# Shaping a minibinder against a Planctomycetaceae STAS domain-containing protein

Target, a STAS domain-containing protein, possibly one domain of it: MSTLQCTEPQTSLRVIELLSLPSEEIDAQFRQMEEVEIIDFGHVESVTSWFIASLAKSLLERTSSSPELQIVSTTDQVQRTLTACGLSEFIN

Starting minibinder, 67 residues: SEMRELWKELKKIARGEKKGLSKETIREVIKKFRKFPYKYGSPDPEMVEQVASGLEAFLIEKLEKKQ

In silico complex, binder last:
Amino acid sequence: MSTLQCTEPQTSLRVIELLSLPSEEIDAQFRQMEEVEIIDFGHVESVTSWFIASLAKSLLERTSSSPELQIVSTTDQVQRTLTACGLSEFIN
Amino acid sequence: SEMRELWKELKKIARGEKKGLSKETIREVIKKFRKFPYKYGSPDPEMVEQVASGLEAFLIEKLEKKQ
């Protein structure tokens, strides 16, 4: 086991950090997620429909060379929101 | 799964990889997207519509830019 801390996933996007940004910057971050493998919903209790729509559009913009995306660390409430919007296939 | 196949179809539309694509074809695929959440629970209608409408407008815009 390792106690060293330099393993930082460069292909992971933390949603809680995004939610502190203005919506224009959230949209900009989603447009730059071609290499993202993991969207981490840790500490997130809810999201708006605008956030989900922005995420869904970014999923359509990814190329075939983009890695498979996984959504992780979701609460039951967030999972229900994602499922209601057709994104359940991405939840790990 | 059915939703996974739907996302594959949406991606093909966004990439311009589907033959015979029209606004009507896009609307039919998004119609499936609008219905899928209701098959499996009690979805929020406003949220489903906002996501579906956003995806539909995005895809139609991409189609029109290829003209």

The target site is mostly helical. Its nonpolar surface includes Ile52, Ala53, Leu60, Ala84 and Cys85, accompanied by polar Ser49 and Thr81 and charged Lys57, Glu61, Arg80 and Glu89. All three binder helices touch the target. The structures and binding effects described here are computed estimates that only experiments could confirm.

Each trial is compared with the working design, the best so far, and its mutations carry forward only if it comes out ahead.

## Trial 1: Arg4Val/Met47Phe/Leu55Arg

What happens when three interface side chains change character together?

Prediction: Arg4Val/Met47Phe/Leu55Arg comes out far behind, with no reliable binding arrangement. Binder Arg4 originally forms a salt bridge with target Glu89, Met47 rests on target Ser49, Thr81 and Cys85, and Leu55 meets target Ala56, Lys57 and Leu60. A lost salt bridge, crowding or charge repulsion could each contribute.

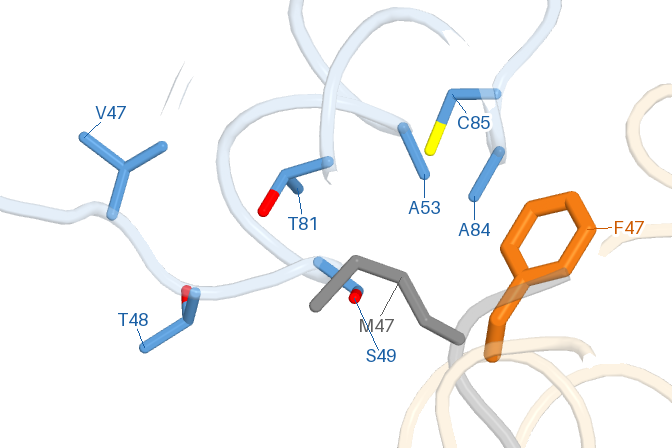
Met47Phe, with the old side chain gray, the new one orange, and target residues including Ser49, Thr81 and Cys85 blue. These views use one predicted model apiece and draw its polar contacts as dashes; a bond that most other predictions lack is treated as absent in the text.

## Trial 2: Leu10Met

How does a more flexible side chain fare in the first helix?

Prediction: Leu10Met leaves predicted affinity about the same. Both leucine and methionine only graze target Leu60, so the nonpolar contact hardly changes.

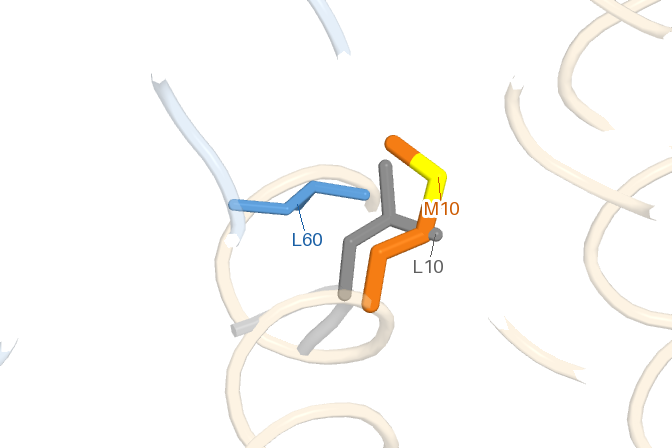
Leu10Met beside target Leu60.

## Trial 3: Met47Leu

Does branching matter at binder position 47?

Prediction: Met47Leu comes out roughly level. Like methionine, leucine rests against target Ser49, Thr81 and Cys85, suggesting that this patch accepts either medium-sized hydrophobic residue.

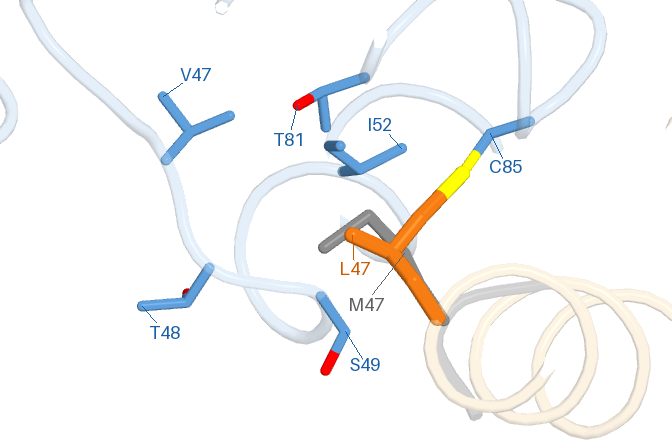
Met47Leu near target Ser49, Ile52, Thr81 and Cys85.

## Trial 4: Leu10Val

What does a shorter side chain do at binder position 10?

Prediction: Leu10Val is expected to reduce affinity. Leucine lightly touches target Leu60, while the variant cannot be placed reliably on the target. Valine's shorter reach or weaker preference for helices may be responsible.

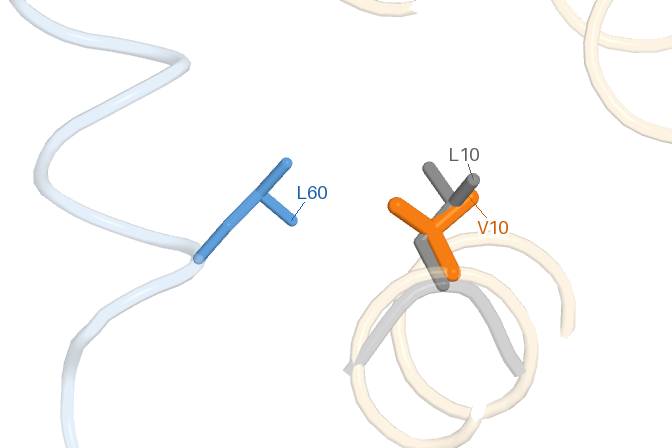
Leu10Val with target Leu60.

## Trial 5: Arg15Lys

Does the kind of positive side chain matter at binder position 15?

Prediction: With Arg15Lys, predicted affinity is essentially unchanged. Arginine hydrogen-bonds to the target's Arg62 backbone and touches its Ser64, whereas lysine only brushes Arg62. The original contacts therefore seem dispensable.

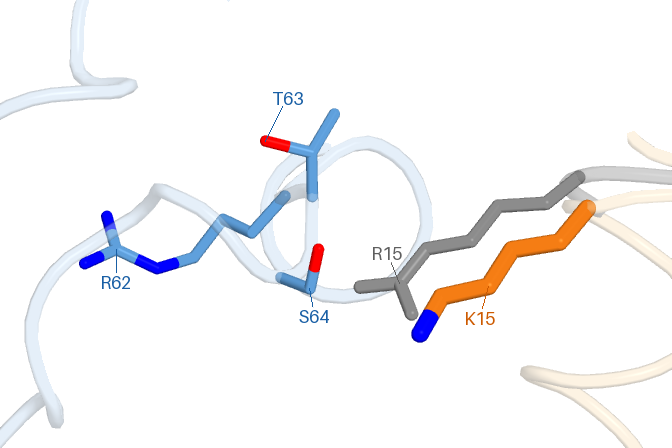
Arg15Lys alongside target Arg62, Thr63 and Ser64.

## Trial 6: Phe33Tyr

What follows from adding a hydroxyl to this ring in the second helix?

Prediction: Phe33Tyr comes out ahead and enters the working design. Phenylalanine lies against target Cys85 and Gly86. Tyrosine keeps the Cys85 contact and hydrogen-bonds to that residue's backbone, plausibly anchoring the ring more precisely. Binder Leu10 and Lys11 also settle against target Leu60.

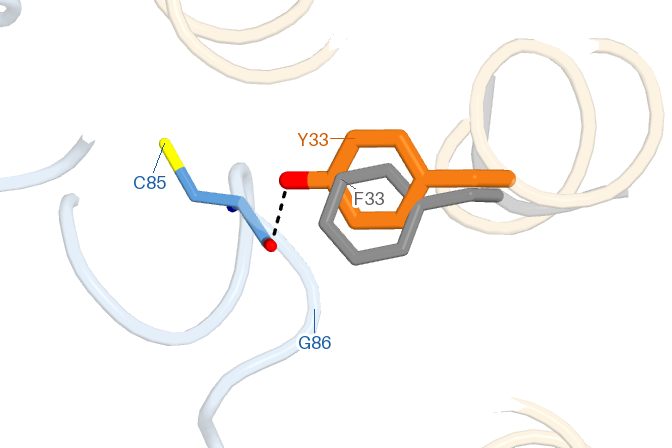
Phe33Tyr beside target Cys85 and Gly86.

## Trial 7: Ser1Tyr/Arg15Tyr/Gln50Ser

How do two tyrosines and a shorter polar residue fare together?

Prediction: Predicted affinity is lower with Ser1Tyr/Arg15Tyr/Gln50Ser. Binder position 1 loses its hydrogen bond to target Glu89. Yet Tyr15 hydrogen-bonds to the target backbone at Glu61 and Arg62, Ser50 bonds to target Ser49, and binder Arg4 gains a salt bridge to Glu89. The contacts alone do not explain the decline.

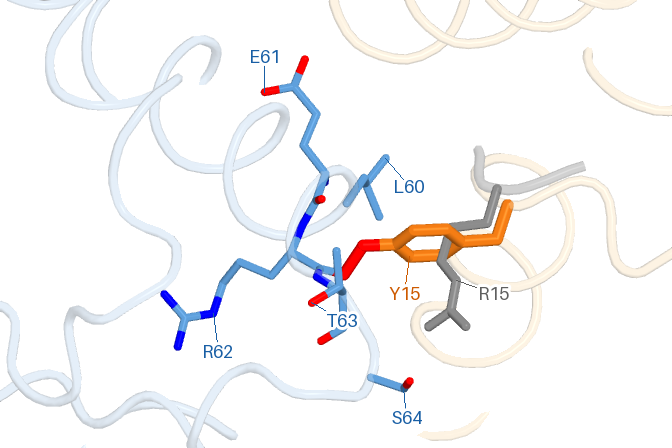
Arg15Tyr near target Glu61, Arg62 and Thr63.

## Trial 8: Leu10Phe

What does an aromatic ring do at binder position 10?

Prediction: Leu10Phe falls behind the working design. The ring still meets target Leu60, but binder Trp7, Ala14 and Leu55 lose contact with target Phe90, Leu60 and Lys57, respectively. Its bulk may disturb the surrounding fit.

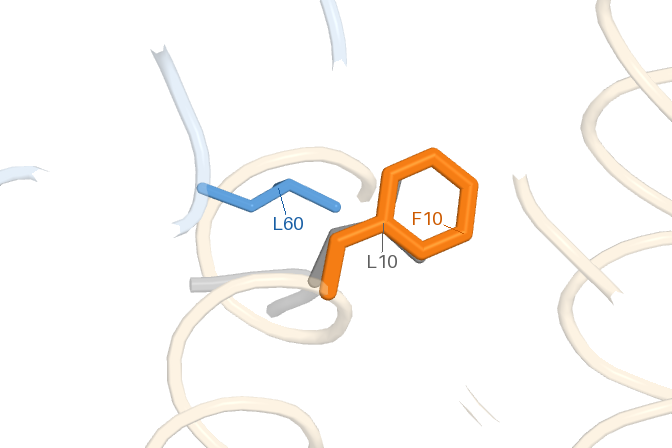
Leu10Phe next to target Leu60.

## Trial 9: Arg4Ser/Gln50Ala/Phe58Tyr

What if two side chains shrink while a ring acquires a hydroxyl?

Prediction: Arg4Ser/Gln50Ala/Phe58Tyr is expected to leave affinity about the same. Binder Ser4 hydrogen-bonds to target Glu89 in place of arginine's packing, Ala50 still touches target Ser49, and Tyr58 stays against target Lys57, Leu60 and Glu61. Keeping the same partners may explain the even result.

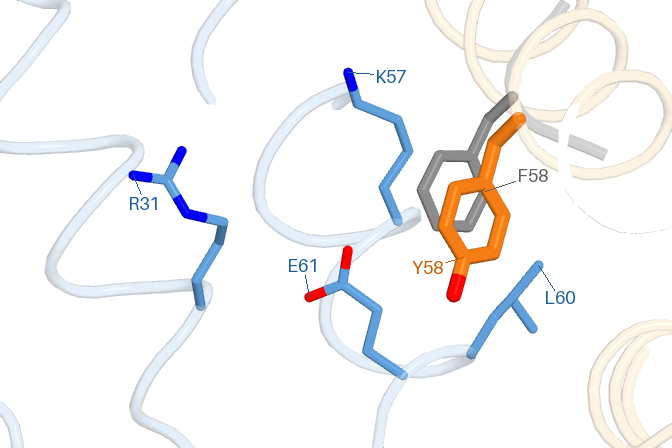
Phe58Tyr with target Arg31, Lys57, Leu60 and Glu61.

## Trial 10: Val51Ala

How does the third helix respond to trimming this valine?

Prediction: Val51Ala is expected to reduce affinity sharply. Valine fits against target Ile52, Ala53 and Cys85, while alanine reaches only Cys85, probably leaving the hydrophobic patch underfilled. Binder Leu10 and Lys11 also lose their contact with target Leu60.

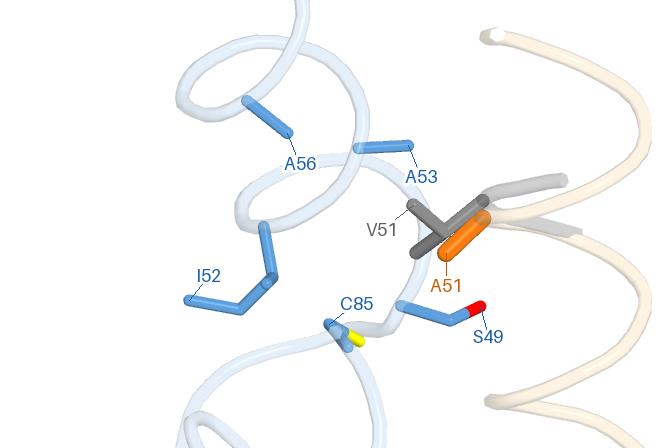
Val51Ala near target Ile52, Ala53 and Cys85.

## Trial 11: Arg15Ser

What happens with a small, neutral residue at binder position 15?

Prediction: Arg15Ser finishes about even with the working design. Arginine now only skims target Arg62, Thr63 and Ser64, and serine makes no lasting contact, so there appears to be little to lose.

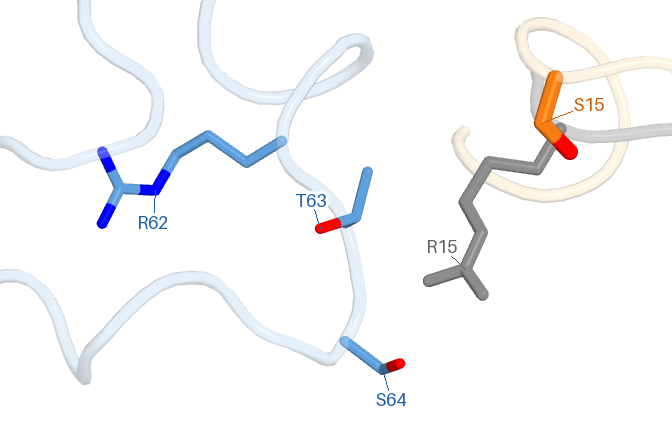
Arg15Ser alongside target Arg62, Thr63 and Ser64.

## Trial 12: Asp44Tyr

What comes of exchanging an acid for an aromatic residue in this binder loop?

Prediction: Predicted affinity is higher with Asp44Tyr, which is kept. Aspartate scarcely reaches target Ala84, whereas tyrosine lies against target Arg80, Thr81 and Ala84. The broad ring probably covers surface that the short acid leaves exposed. Binder Arg4 also gains a salt bridge with target Glu89.

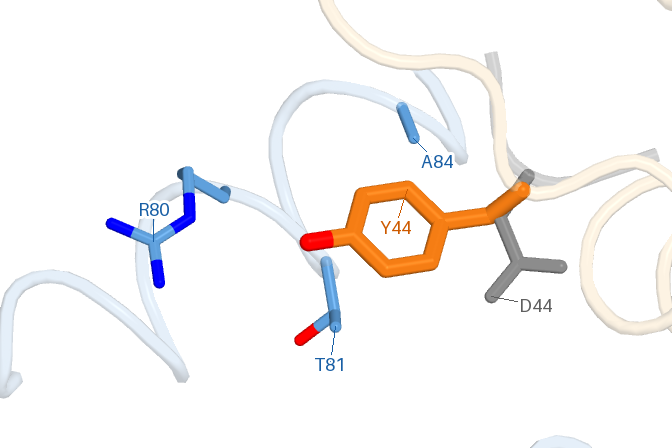
Asp44Tyr beside target Arg80, Thr81 and Ala84.

## Trial 13: Ser1Tyr/Val48Ile/Phe58Tyr

What is the effect of enlarging these three side chains?

Prediction: Ser1Tyr/Val48Ile/Phe58Tyr comes out behind. Binder Tyr1 finds no stable partner, and Ile48 keeps target Ala84 but loses Cys85. Tyr58 gains a hydrogen bond to target Glu61 while leaving Lys57, and binder Tyr44 no longer rests on target Arg80. Lost packing may matter, but no single mutation can be blamed.

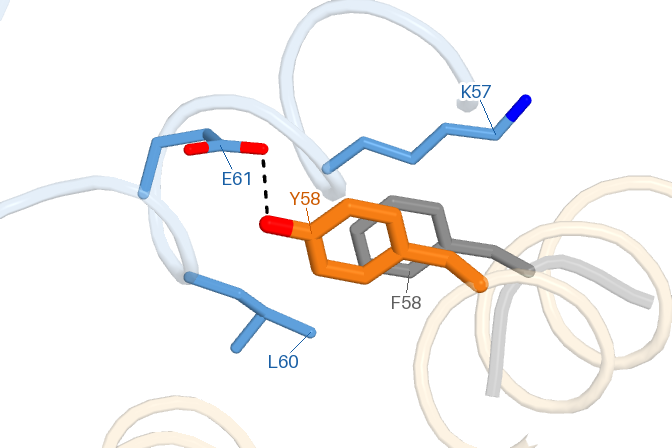
Phe58Tyr near target Lys57, Leu60 and Glu61.

## Trial 14: Trp7Met

What happens when a flexible chain replaces the first helix's tryptophan?

Prediction: Trp7Met is expected to enhance affinity and joins the working design. Tryptophan touches target Ala56, Leu60, Gly86 and Leu87 and hydrogen-bonds to the Gly86 backbone, while methionine merely rests on Gly86.

Elsewhere, binder Lys11 and Lys62 gain salt bridges to target Glu89 and Glu61, respectively, and binder Leu55 meets target Leu60. Other contacts disappear, including binder Arg4's salt bridge. The smaller residue may let the helices settle more favorably overall.

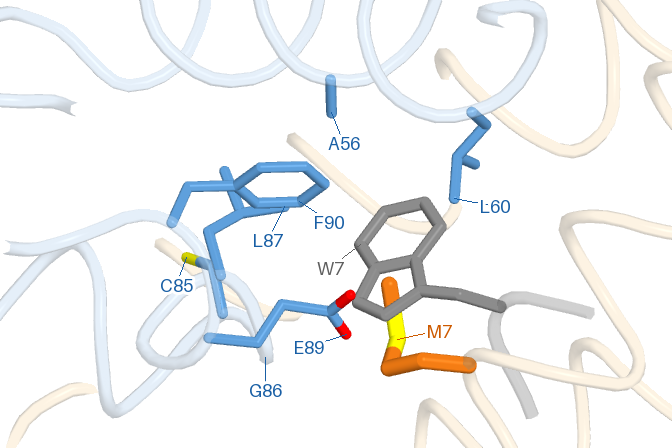
Trp7Met with target Ala56, Leu60, Gly86 and Leu87.

## Trial 15: Lys11Arg/Ser22Thr/Gly54Ser

How do three modest substitutions across the binder add up?

Prediction: Lys11Arg/Ser22Thr/Gly54Ser comes out ahead, and all three carry forward. Binder Arg11 preserves lysine's contact with target Leu60 and salt bridge to Glu89, while position 22 has no lasting target contact either way. Ser54 hydrogen-bonds to target Lys57, which glycine hardly touches, and binder Gln50 regains its bond to target Ser49. These bonds may help, though the mutations' separate effects are unknown.

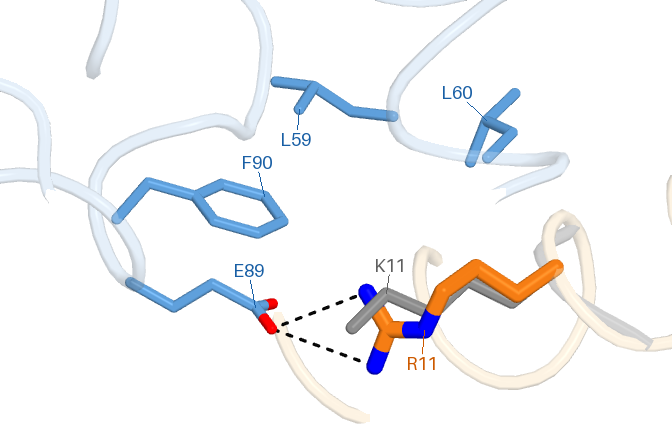
Lys11Arg beside target Leu59, Leu60, Glu89 and Phe90.

## Trial 16: Met7Tyr/Tyr44Asp/Met47Val

What if binder position 7 gains a ring, 44 loses one and 47 shortens?

Prediction: For Met7Tyr/Tyr44Asp/Met47Val, predicted affinity is lower. Binder Tyr7 adds packing and hydrogen bonds to the target backbone at Ala56 and Leu60. However, Asp44 trades tyrosine's packing and bond to target Arg80 for a hydrogen bond to Thr81, and Val47 loses target Cys85. The decline fits the earlier preference for Tyr44, although any of the three could contribute.

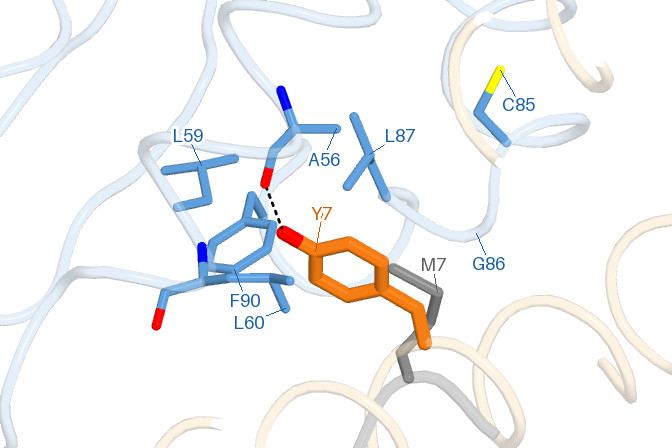
Met7Tyr near target Ala56, Leu60, Gly86, Leu87 and Phe90.

## Trial 17: Arg4His/Tyr44Arg/Lys62Arg

How does redistributing the binder's positive charge play out?

Prediction: Arg4His/Tyr44Arg/Lys62Arg is expected to reduce affinity. Binder His4 rests against target Glu89 and binder Arg62 preserves the salt bridge to target Glu61, but Arg44 keeps none of tyrosine's contacts. Losing the ring and placing positive charge near target Arg80 is a plausible cause, though not tested alone.

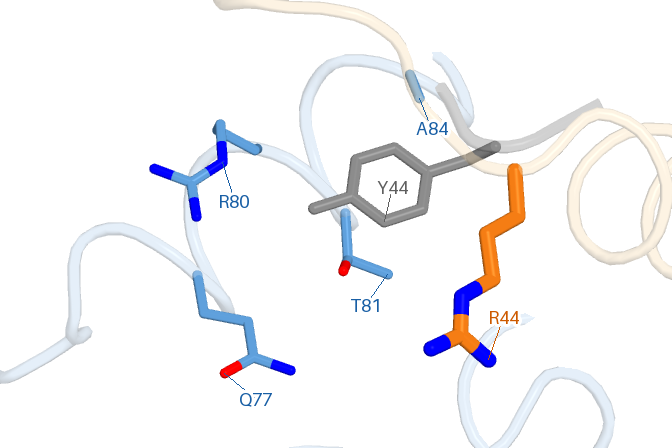
Tyr44Arg with target Gln77, Arg80, Thr81 and Ala84.

## Trial 18: Val48Ile

What does one extra carbon do at binder position 48?

Prediction: On its own, Val48Ile comes out behind. Isoleucine keeps valine's contact with target Ala84 and adds Cys85, but binder Tyr44 loses its hydrogen bond to target Arg80. Both trials containing Ile48 disturb that pairing, suggesting that the extra bulk shifts the loop.

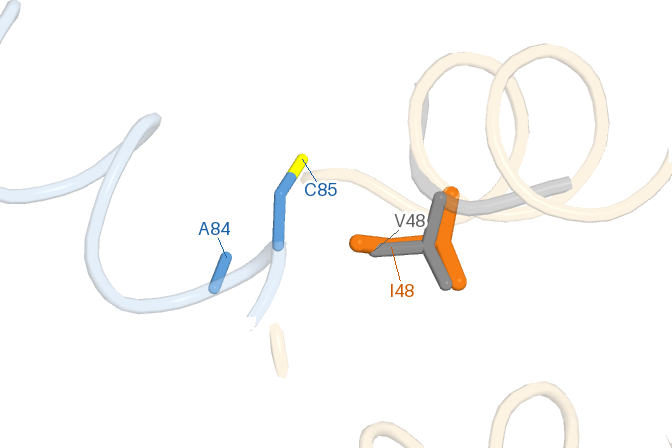
Val48Ile beside target Ala84 and Cys85.

## Trial 19: Lys8Ala

Does removing this charge from the first helix matter?

Prediction: Lys8Ala makes little difference to predicted affinity. Neither residue holds a persistent contact with the target, consistent with a position outside the interface.

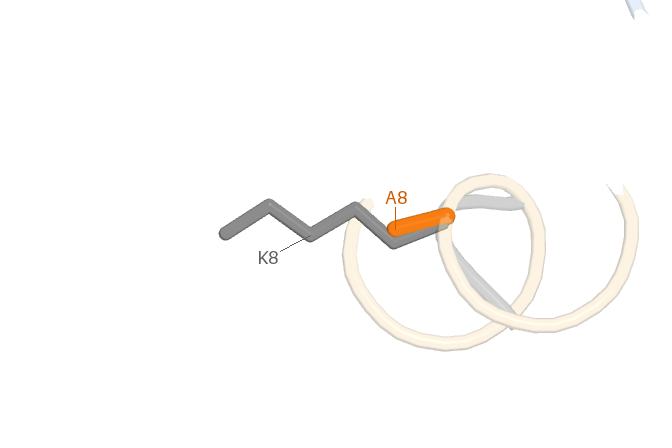
Lys8Ala, with no target residue close enough to be drawn.

## The final design

The best design carries Trp7Met/Lys11Arg/Ser22Thr/Phe33Tyr/Asp44Tyr/Gly54Ser. It comes out far ahead of the starting design in the prediction, with a confidently modelled interface.

Final sequence: SEMRELMKELRKIARGEKKGLTKETIREVIKKYRKFPYKYGSPYPEMVEQVASSLEAFLIEKLEKKQ

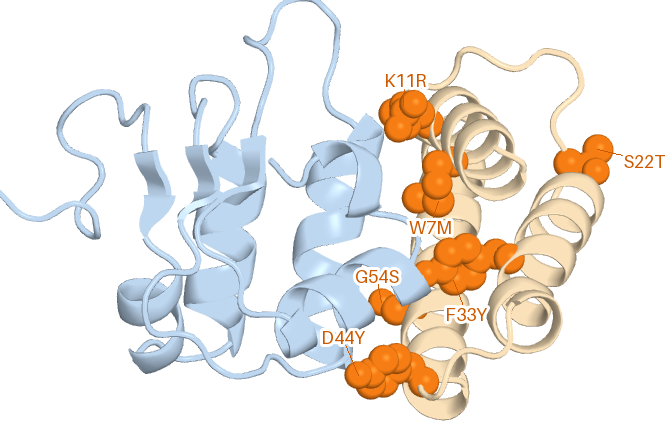
The whole final complex, with the target pale blue, the binder pale orange and side chains that differ from the start as orange spheres.

## What does this target want from a binder?

The predictions favor closely fitted hydrophobic residues over target Ile52, Ala53, Ala84 and Cys85. On the binder, that means valine rather than alanine at 51, methionine or leucine at 47, and valine rather than isoleucine at 48. Two tyrosines each raise predicted affinity: Tyr33 bonds to the target's Cys85 backbone, and Tyr44 covers target Arg80, Thr81 and Ala84.

In the binder's first helix, methionine is favored over tryptophan at 7, and leucine or methionine suits position 10 beside target Leu60. Binder Arg11, Gln50, Ser54 and Lys62 supply polar partners for target Glu89, Ser49, Lys57 and Glu61, respectively, although their individual value is untested. Binder positions 8 and 15 appear tolerant.

The predictions argue against valine or phenylalanine at binder position 10, aspartate and possibly arginine at 44, and the combination Arg4Val/Met47Phe/Leu55Arg. They also caution against judging a side chain by its own contacts, since a larger residue can touch more of the target while the design as a whole fares worse.